# Designing an antibody against a Sulfolobaceae protein

A lysine on a β-strand sets a positive charge among the isoleucines and polar loops of this binding site. The target is a SAM-dependent MTase RsmB/NOP-type domain-containing protein from Sulfolobaceae, possibly just one domain of it, and the binder is an antibody Fv.

Target: MYNHKFLRLPCSAKLVYKILEIKQSATFQEIKSETGLPDRTIREAIKKLKEEGLIKTGICLDDTRSRVYIISECLKIE

Starting design: VH: QVQLKESGPGLVAPSQSLSITCTVSGFSLTRNFVHWVRQPPGKGLEWLGVILNDGLTLYNSALMSRLSINRDNSKSQVFLKLNSLQTDDTAIYYCARAQGLNRDYFDYWGQGTLVTVSA VL: DIQMTQSPASLSASVGETVTITCRASENVQNDLAWYQHKQGKSPQLLVYNANNLYEGVPSRFSGSGSGTQFSLKINSLQPEDFGSYYCQHYKSYPFTFGGGTKLEIK

The predicted pose of the binder on its target:
């Protein structure tokens, strides 16, 4: 069960948030693979999630220096 | 009770590698984040990097090529390695805990360990 | 990376005075900002988190304010034990960064 902040998110942001809730962190490509959303839609969802303080960003020292998105707030009501 | 304690080599020669161990108690490394911070003599605090609860590591941009963080969850230990030491790597090194999930501030710190890099 | 500009770099004040330390972020960090006190020979200690929340056990003469890019730490009725260095730090995104610090000296 999710609080009011989650329920107000656009549908694409809800989906991206759910993927990150499960994975804890993910790259853009992992989010794309899991959601099937167009790139622009994912970028808009990420922007909204960052504005709401629900995720943080970082750069991972992997082969590609991929940008990583990390869940930063739990919206689930226990 | 939450505790962190750093153990390091004290004195290290330039061009060598620095290894510091942070031993933690009172919390799980799989539910918390451990950050590394240093303070060179006469200077401010500098964030070095973090290991998250899922094992992802993220680093200070200026040190990324020389720095690595690892852990051993069964021993409750986090390890900092800094390669290719220079004299300006002389500092007190701290580990600190964050709970994560909107609690990314550092609520508990180790006592710190001085590492001197000198020829 | 987000840069934190802290001022003043040093500050002298008398016991009983009120002092204010400021911190500016190069980008919007919302409320993801903490203040730490660091006394010589000790570990840093958390004072304020989420910009304006006083950490457990910190005296009420300390307060944080601000959001976005402008932040302040205020110490009312300065006590002798308040001397030391103060640092702001953002945790909006990785990497985290500290301000340059403010050294508070008692006159």
């Amino acid at each position: 069960m999710y609080n009011h902040k989650f329920l107000r998110l656009p549908c694409s942001a809800k989906l991206v948030y759910k993927i990150l809730e499960i994975k804890q962190s993910a790259t853009f490509q992992e989010i794309k693979s899991e959601t099937g959303l167009p790139d622009r839609t994912i970028r808009e969802a990420i922007k909204k999630l960052k504005e709401e303080g629900l995720i943080k960003t970082g750069i991972c020292l992997d082969d590609t220096r991929s940008r990583v998105y990390i869940i930063s707030e739990c919206l689930k009501i226990e | 009770q939450v505790q962190l304690k750093e153990s390091g080599p004290g004195l290290v020669a330039p061009s060598q590698s620095l290894s510091i161990t942070c031993t933690v108690s009172g919390f799980s490394l799989t539910r918390n984040f451990v950050h590394w911070v240093r303070q060179p003599p006469g200077k401010g605090l500098e964030w070095l990097g973090v290991i998250l609860n899922d094992g992802l590591t993220l680093y200070n941009s200026a040190l990324m090529s020389r720095l690595s963080i690892n852990r051993d969850n069964s021993k409750s230990q986090v390890f900092l390695k800094l390669n290719s030491l220079q004299t300006d790597d002389t500092a007190i090194y701290y580990c600190a805990r964050a709970q994560g999930l909107n609690r990314d501030y550092f609520d508990y710190w180790g006592q710190g360990t001085l590492v001197t890099v000198s020829a | 990376d987000i840069q934190m500009t802290q001022s003043p770099a040093s500050l002298s004040a008398s016991v009983g005075e009120t002092v204010t330390i400021t911190c500016r972020a190069s980008e919007n960090v919302q409320n993801d900002l903490a203040w730490y006190q660091h006394k010589q020979g000790k570990s840093p200690q958390l004072l304020v988190y989420n910009a304006n929340n006083l950490y457990e056990g910190v005296p009420s003469r300390f307060s944080g304010s601000g959001s976005g890019t402008q932040f302040s730490l205020k110490i009312n009725s300065l006590q002798p034990e308040d001397f030391g260095s103060y640092y702001c730090q953002h945790y909006k995104s990785y990497p985290f960064t500290f301000g340059g610090g403010t050294k508070l000296e008692i006159k």

All structures and binding effects here come from computer prediction, not measurement. H: and L: mark the antibody's heavy and light chains, each numbered sequentially; unprefixed residues are the target's. Each mutant is built from and compared with the reference, the best design so far.

## 1. H:L52W + H:D104Q

Problem: H:Leu52 in CDR-H2 packs on Ile70, and H:Asp104 in CDR-H3 lies against Lys56 in a salt bridge. What do a larger ring and a neutral amide do here?

Solution: The predicted effect is strongly negative, and no reliable complex emerges. Tryptophan may crowd Ile70 and glutamine gives up the charge pair, but their effects cannot be separated.

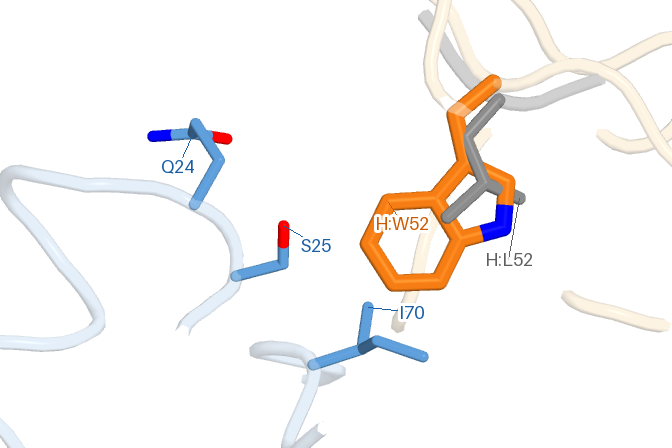
H:L52W overlaid on the reference pose near Gln24, Ser25 and Ile70, with the old side chain gray, the new one orange and target residues blue. In every panel, a dashed line is a polar contact in that particular model; the discussion ignores those that don't recur across predictions.

## 2. H:L58F + L:F96T

Problem: H:Leu58 in CDR-H2 grazes Gly58, Ile59, Cys60 and Ile70, while L:Phe96 in CDR-L3 brushes Lys56. How does the design respond when one grows and the other shrinks?

Solution: It comes out far behind in the prediction, with its placement uncertain. Such faint contacts explain little, though L:Phe96 may help support the antibody's loops.

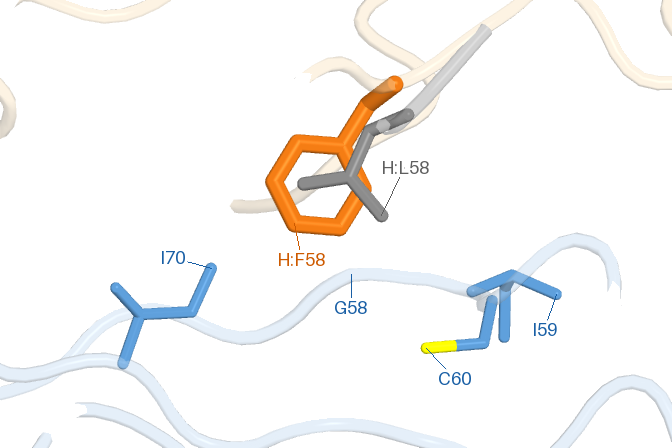
H:L58F beside Gly58, Ile59, Cys60 and Ile70.

## 3. H:L52R + H:N102D

Problem: H:Leu52 rests on Ile70, and H:Asn102 in CDR-H3 shares a backbone hydrogen bond with Ser72. What follows if both become charged?

Solution: A large negative effect is predicted, without a trustworthy binding arrangement. Arginine may be ill suited to the nonpolar Ile70, or aspartate may repel Glu73.

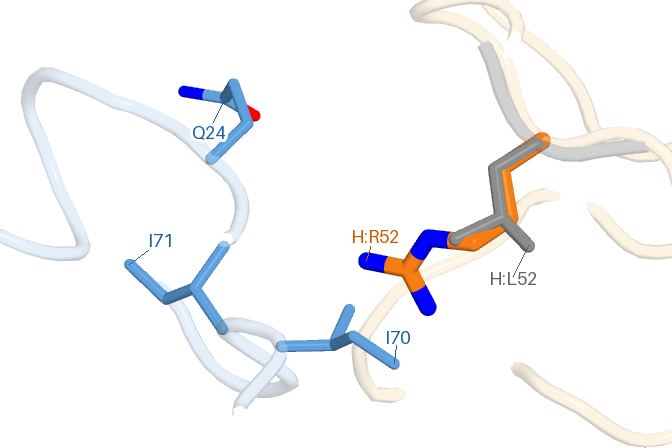
H:L52R overlaid on the reference pose near Gln24, Ile70 and Ile71.

## 4. L:Y91T

Problem: L:Tyr91 in CDR-L3 hydrogen-bonds to Lys56 through its backbone. Does its ring matter?

Solution: The predicted effect is neutral, so the reference stays. Threonine keeps the bond, as a main-chain contact allows, although L:Tyr94 stops packing on Lys56.

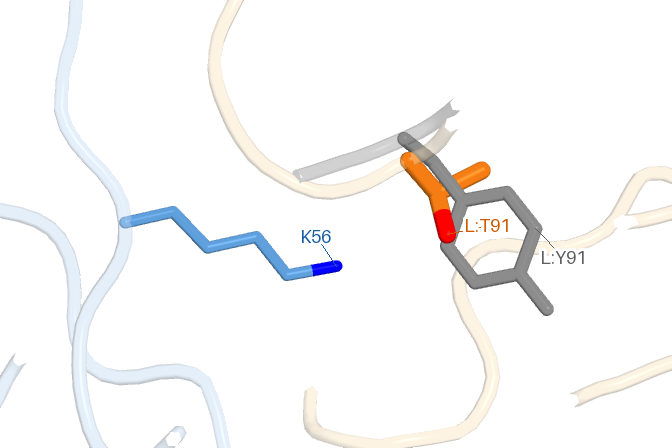
L:Y91T next to Lys56.

## 5. H:N53G + L:V29I + L:D32E

Problem: H:Asn53 in CDR-H2 skims Gln24. In CDR-L1, L:Val29 has no stable target contact and L:Asp32 only just reaches Lys56. What comes of trimming the first and enlarging the others?

Solution: The mutant comes out ahead in the prediction and becomes the reference. L:Glu32 forms a salt bridge with Lys56, while H:Gly53 still skims Gln24 and L:Ile29 makes no lasting contact. H:Asn102 gains packing on Glu73; L:Lys92 loses its bond to the Lys50 backbone, and L:Tyr94 its packing on Lys56. Glutamate's extra reach is a plausible cause, but no mutant isolates it.

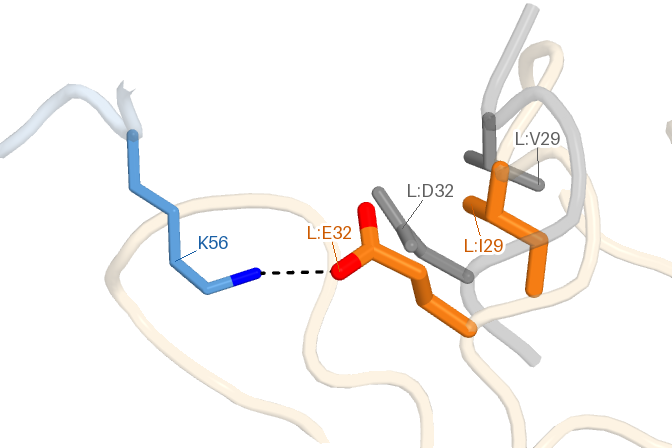
L:D32E and L:V29I, shown with Lys56.

## 6. H:G53D + H:L101F

Problem: H:Gly53 lies at the edge of Gln24, and H:Leu101 in CDR-H3 packs on Ile71, Ser72 and Glu73. How do an acid and an aromatic ring fare?

Solution: The prediction puts this mutant far behind and cannot place it reliably. Either side chain might be too large for its space.

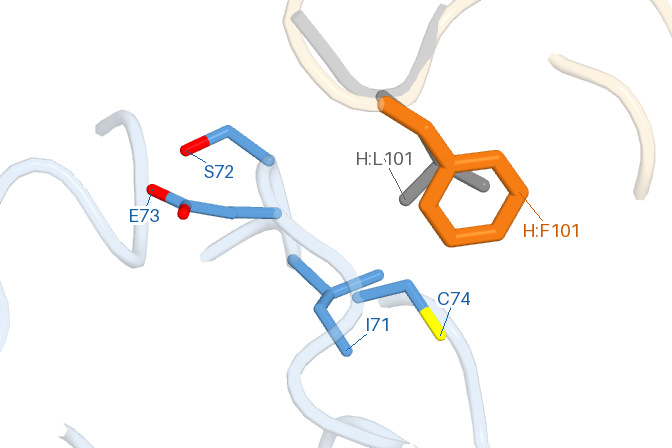
H:L101F overlaid on the reference pose near Ile71, Ser72, Glu73 and Cys74.

## 7. H:G53D + L:Y94W

Problem: H:Gly53 brushes Gln24, while L:Tyr94 in CDR-L3 packs on Ile70 and pairs its backbone with Thr57. What happens with aspartate and tryptophan?

Solution: The predicted effect is strongly negative, leaving no dependable complex. H:G53D is shared with mutant 6, which makes it suspect, but tryptophan could also disturb the backbone pairing.

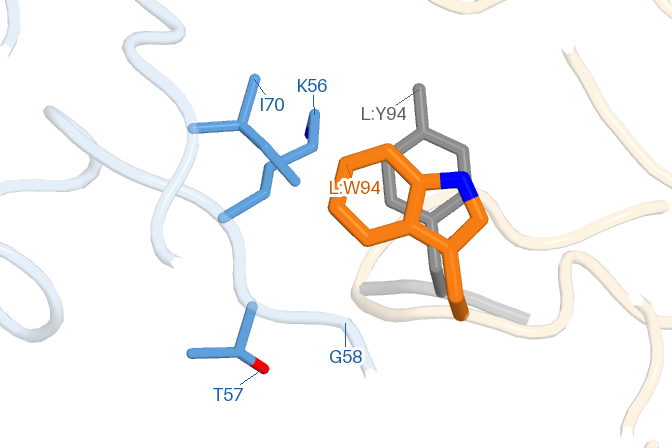
L:Y94W overlaid on the reference pose near Lys56, Thr57, Gly58 and Ile70.

## 8. H:D54N

Problem: H:Asp54 in CDR-H2 packs on Gln24, bonds to it through its own backbone, and hydrogen-bonds to Ser25. What does swapping acid for amide do?

Solution: The predicted effect is positive, and the change is carried forward. H:Asn54 keeps those contacts and adds a hydrogen bond to the Lys23 backbone, probably because an amide can donate to a carbonyl where a carboxylate cannot. H:Phe33 and the H:Gly53 backbone also engage Gln24, while H:Leu56 leaves Ile70.

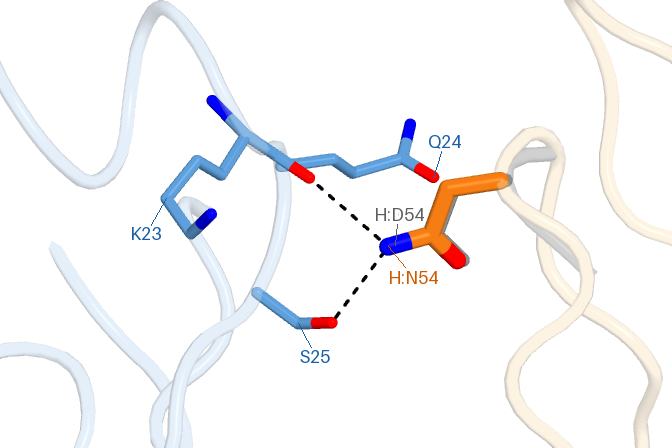
H:D54N with Lys23, Gln24 and Ser25.

## 9. L:Y94T

Problem: L:Tyr94 pairs with the Thr57 backbone and covers Ile70. How does a small side chain serve here?

Solution: The mutant falls far behind in the prediction, and its docking is uncertain. Threonine probably cannot replace the ring's packing on Ile70, which may steady the backbone pairing.

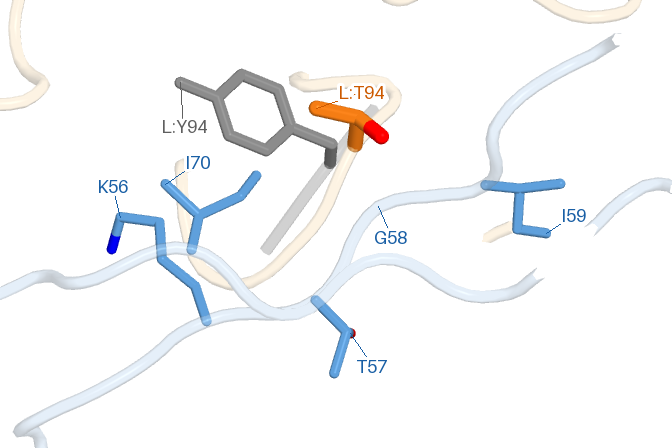
L:Y94T near Lys56, Thr57, Gly58, Ile59 and Ile70.

## 10. H:Y59W + H:N102Y + L:Y94E

Problem: H:Tyr59 in CDR-H2 packs on Leu61, H:Asn102 bonds backbone to backbone with Ser72, and L:Tyr94 contacts Thr57 and Ile70. What do two larger side chains and an acid bring?

Solution: The predicted effect is large and negative, with no credible arrangement of the complex. Losing L:Tyr94 could suffice, given mutant 9, but the other changes may contribute.

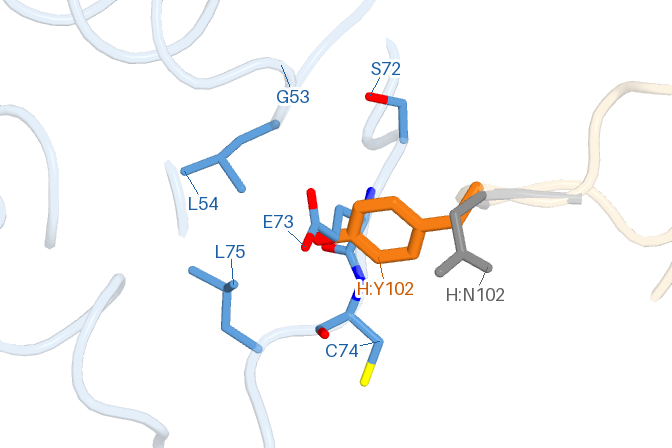
H:N102Y overlaid on the reference pose near the target's Gly53, Leu54 and Ser72 to Leu75.

## 11. L:S93N

Problem: L:Ser93 in CDR-L3 makes only glancing contact with Thr57. What does a longer polar side chain do?

Solution: It comes out ahead in the prediction, giving a new reference. L:Asn93 hydrogen-bonds to both the backbone and side chain of Thr57, apparently spanning a gap that serine cannot.

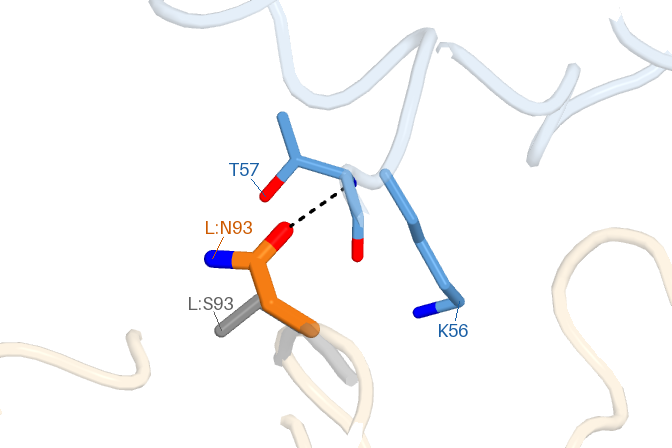
L:S93N beside Lys56 and Thr57.

## 12. H:L58T

Problem: H:Leu58 now lightly touches Ile59, Val68 and Ile70. How does a hydroxyl-bearing residue compare?

Solution: The predicted effect is strongly negative, even though H:Thr58 gains a hydrogen bond to the Ile59 backbone. That bond probably cannot repay the loss of leucine's nonpolar bulk among hydrophobic neighbours.

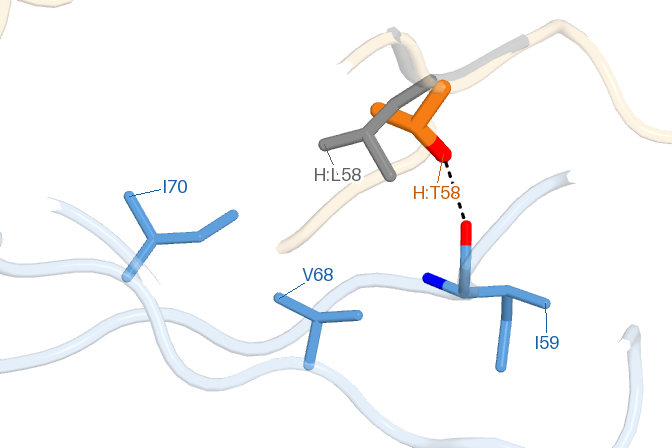
H:L58T among Ile59, Val68 and Ile70.

## 13. H:L101I

Problem: H:Leu101 lies against Ile71, Ser72 and Glu73. Does the position of its branch matter?

Solution: Isoleucine comes out behind in the prediction. It keeps Ile71 and Glu73 but trades Ser72 for Cys74. Branching nearer the backbone may fit this loop less well.

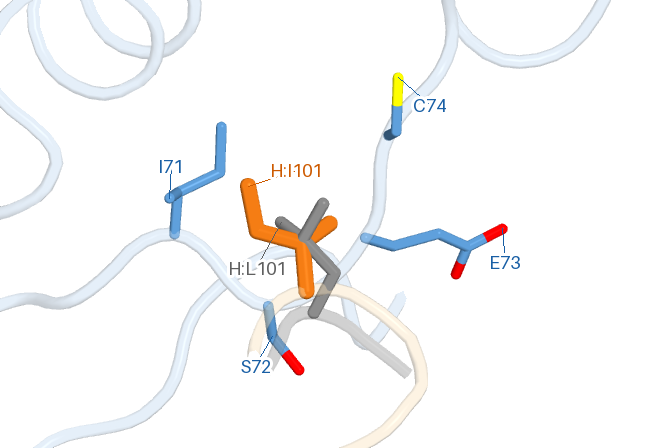
H:L101I against Ile71, Ser72, Glu73 and Cys74.

## 14. H:Y59S

Problem: H:Tyr59 packs on Leu61. What happens without its ring?

Solution: The prediction is about level, and the reference is kept. Serine still packs on Leu61, H:Thr57 pairs with the Leu61 backbone, and H:Leu56 gains Cys60 and Ile70. These contacts may offset the missing ring.

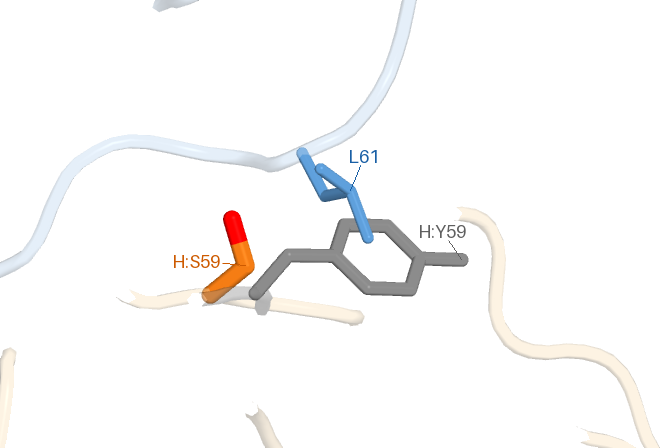
H:Y59S next to Leu61.

## 15. H:Q99V + L:Y91T

Problem: H:Gln99 in CDR-H3 has no persistent target contact, and L:Tyr91 bonds to Lys56 through its backbone. What do two smaller, branched residues do together?

Solution: The predicted effect is positive, and both changes enter the reference. H:Val99 makes no stable contact either, and L:Thr91 keeps the bond. H:Phe33 shifts from Gln24 to Ile70, the H:Thr30 backbone bonds to Gln24, and H:Leu58 packs on Gly58, while H:Leu101 releases Ile71 and Glu73. Valine may reshape the loops indirectly, but L:Y91T was neutral only in an earlier background, so the credit remains uncertain.

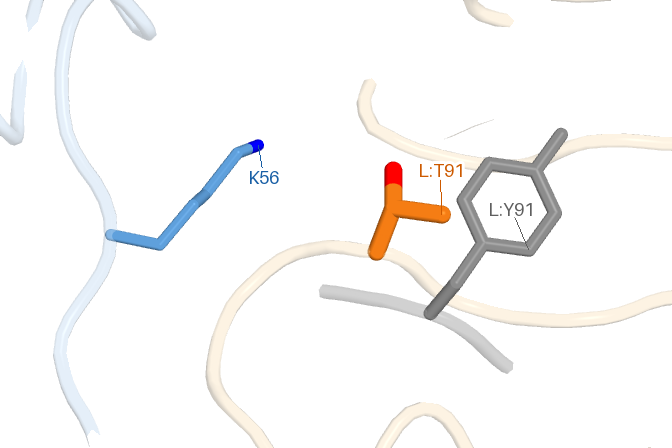
L:Y91T shown with Lys56.

## 16. H:G53L + H:L56V

Problem: In CDR-H2, the H:Gly53 backbone bonds to Gln24 and H:Leu56 packs on Val68. What results from enlarging one and shortening the other?

Solution: The mutant comes out far behind in the prediction. H:Leu53 keeps the bond and adds packing on Gln24, but H:Val56 leaves Val68 and merely grazes Ser25 and Cys60. Despite gains at Lys56 and Thr57, contacts from H:Thr30 to Gln24, H:Phe33 to Ile70 and H:Arg103 to Ile71 vanish. Either change may displace the heavy chain.

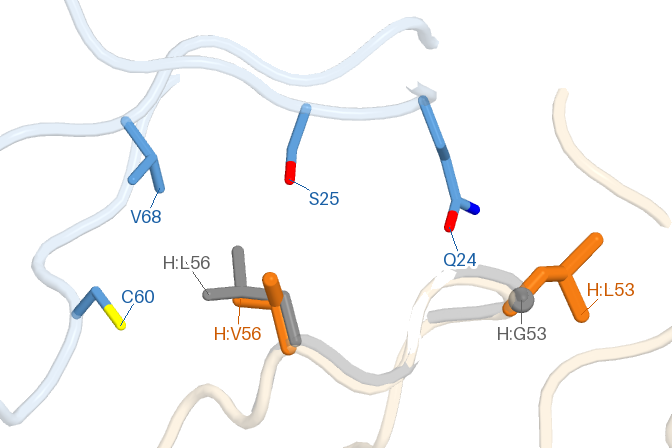
H:L56V and H:G53L near Gln24, Ser25, Cys60 and Val68.

## The final design

Mutant 15 is the best overall, far ahead of the start in the prediction and with a confidently modelled interface. It carries H:N53G + H:D54N + H:Q99V + L:V29I + L:D32E + L:Y91T + L:S93N.

Final design: VH: QVQLKESGPGLVAPSQSLSITCTVSGFSLTRNFVHWVRQPPGKGLEWLGVILGNGLTLYNSALMSRLSINRDNSKSQVFLKLNSLQTDDTAIYYCARAVGLNRDYFDYWGQGTLVTVSA VL: DIQMTQSPASLSASVGETVTITCRASENIQNELAWYQHKQGKSPQLLVYNANNLYEGVPSRFSGSGSGTQFSLKINSLQPEDFGSYYCQHTKNYPFTFGGGTKLEIK

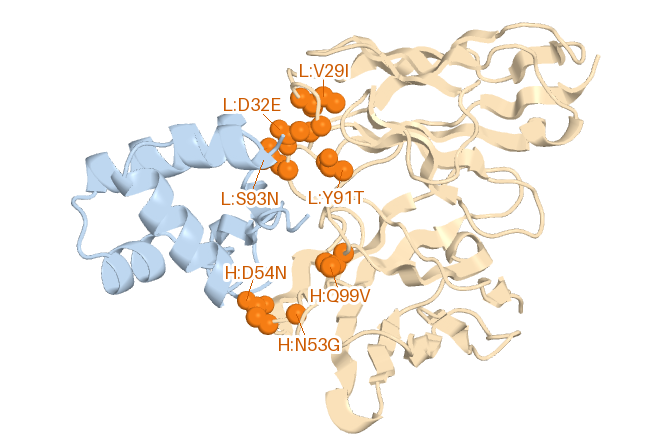
The final complex, with the target pale blue, the binder pale orange and side chains that differ from the start as orange spheres.

## What this target wants

The predictions favor acids on both chains around Lys56, supplied by H:Asp104 and L:Glu32. They favor amides where hydrogen bonds are within reach: H:Asn54 at the Lys23 to Ser25 stretch, and L:Asn93 at Thr57.

The hydrophobic face around Ile70 is modelled under H:Phe33, H:Leu52 and L:Tyr94, with H:Leu56 on Val68 and H:Leu58 on Gly58. Tyrosine at L:94 and leucine at H:58 have direct support, since threonine at either is predicted to cost heavily. At the edges, H:Arg103 holds Ile71 and Ser72, and H:Met64 packs on Leu61 and Arg65. Smaller residues are tolerated at H:59 and L:91.

The predictions argue against exchanging nonpolar packing for a lone hydrogen bond, and against isoleucine at H:101. Replacing H:Leu52, enlarging H:Gly53 and adding bigger rings also look risky, although those changes appear only in combinations.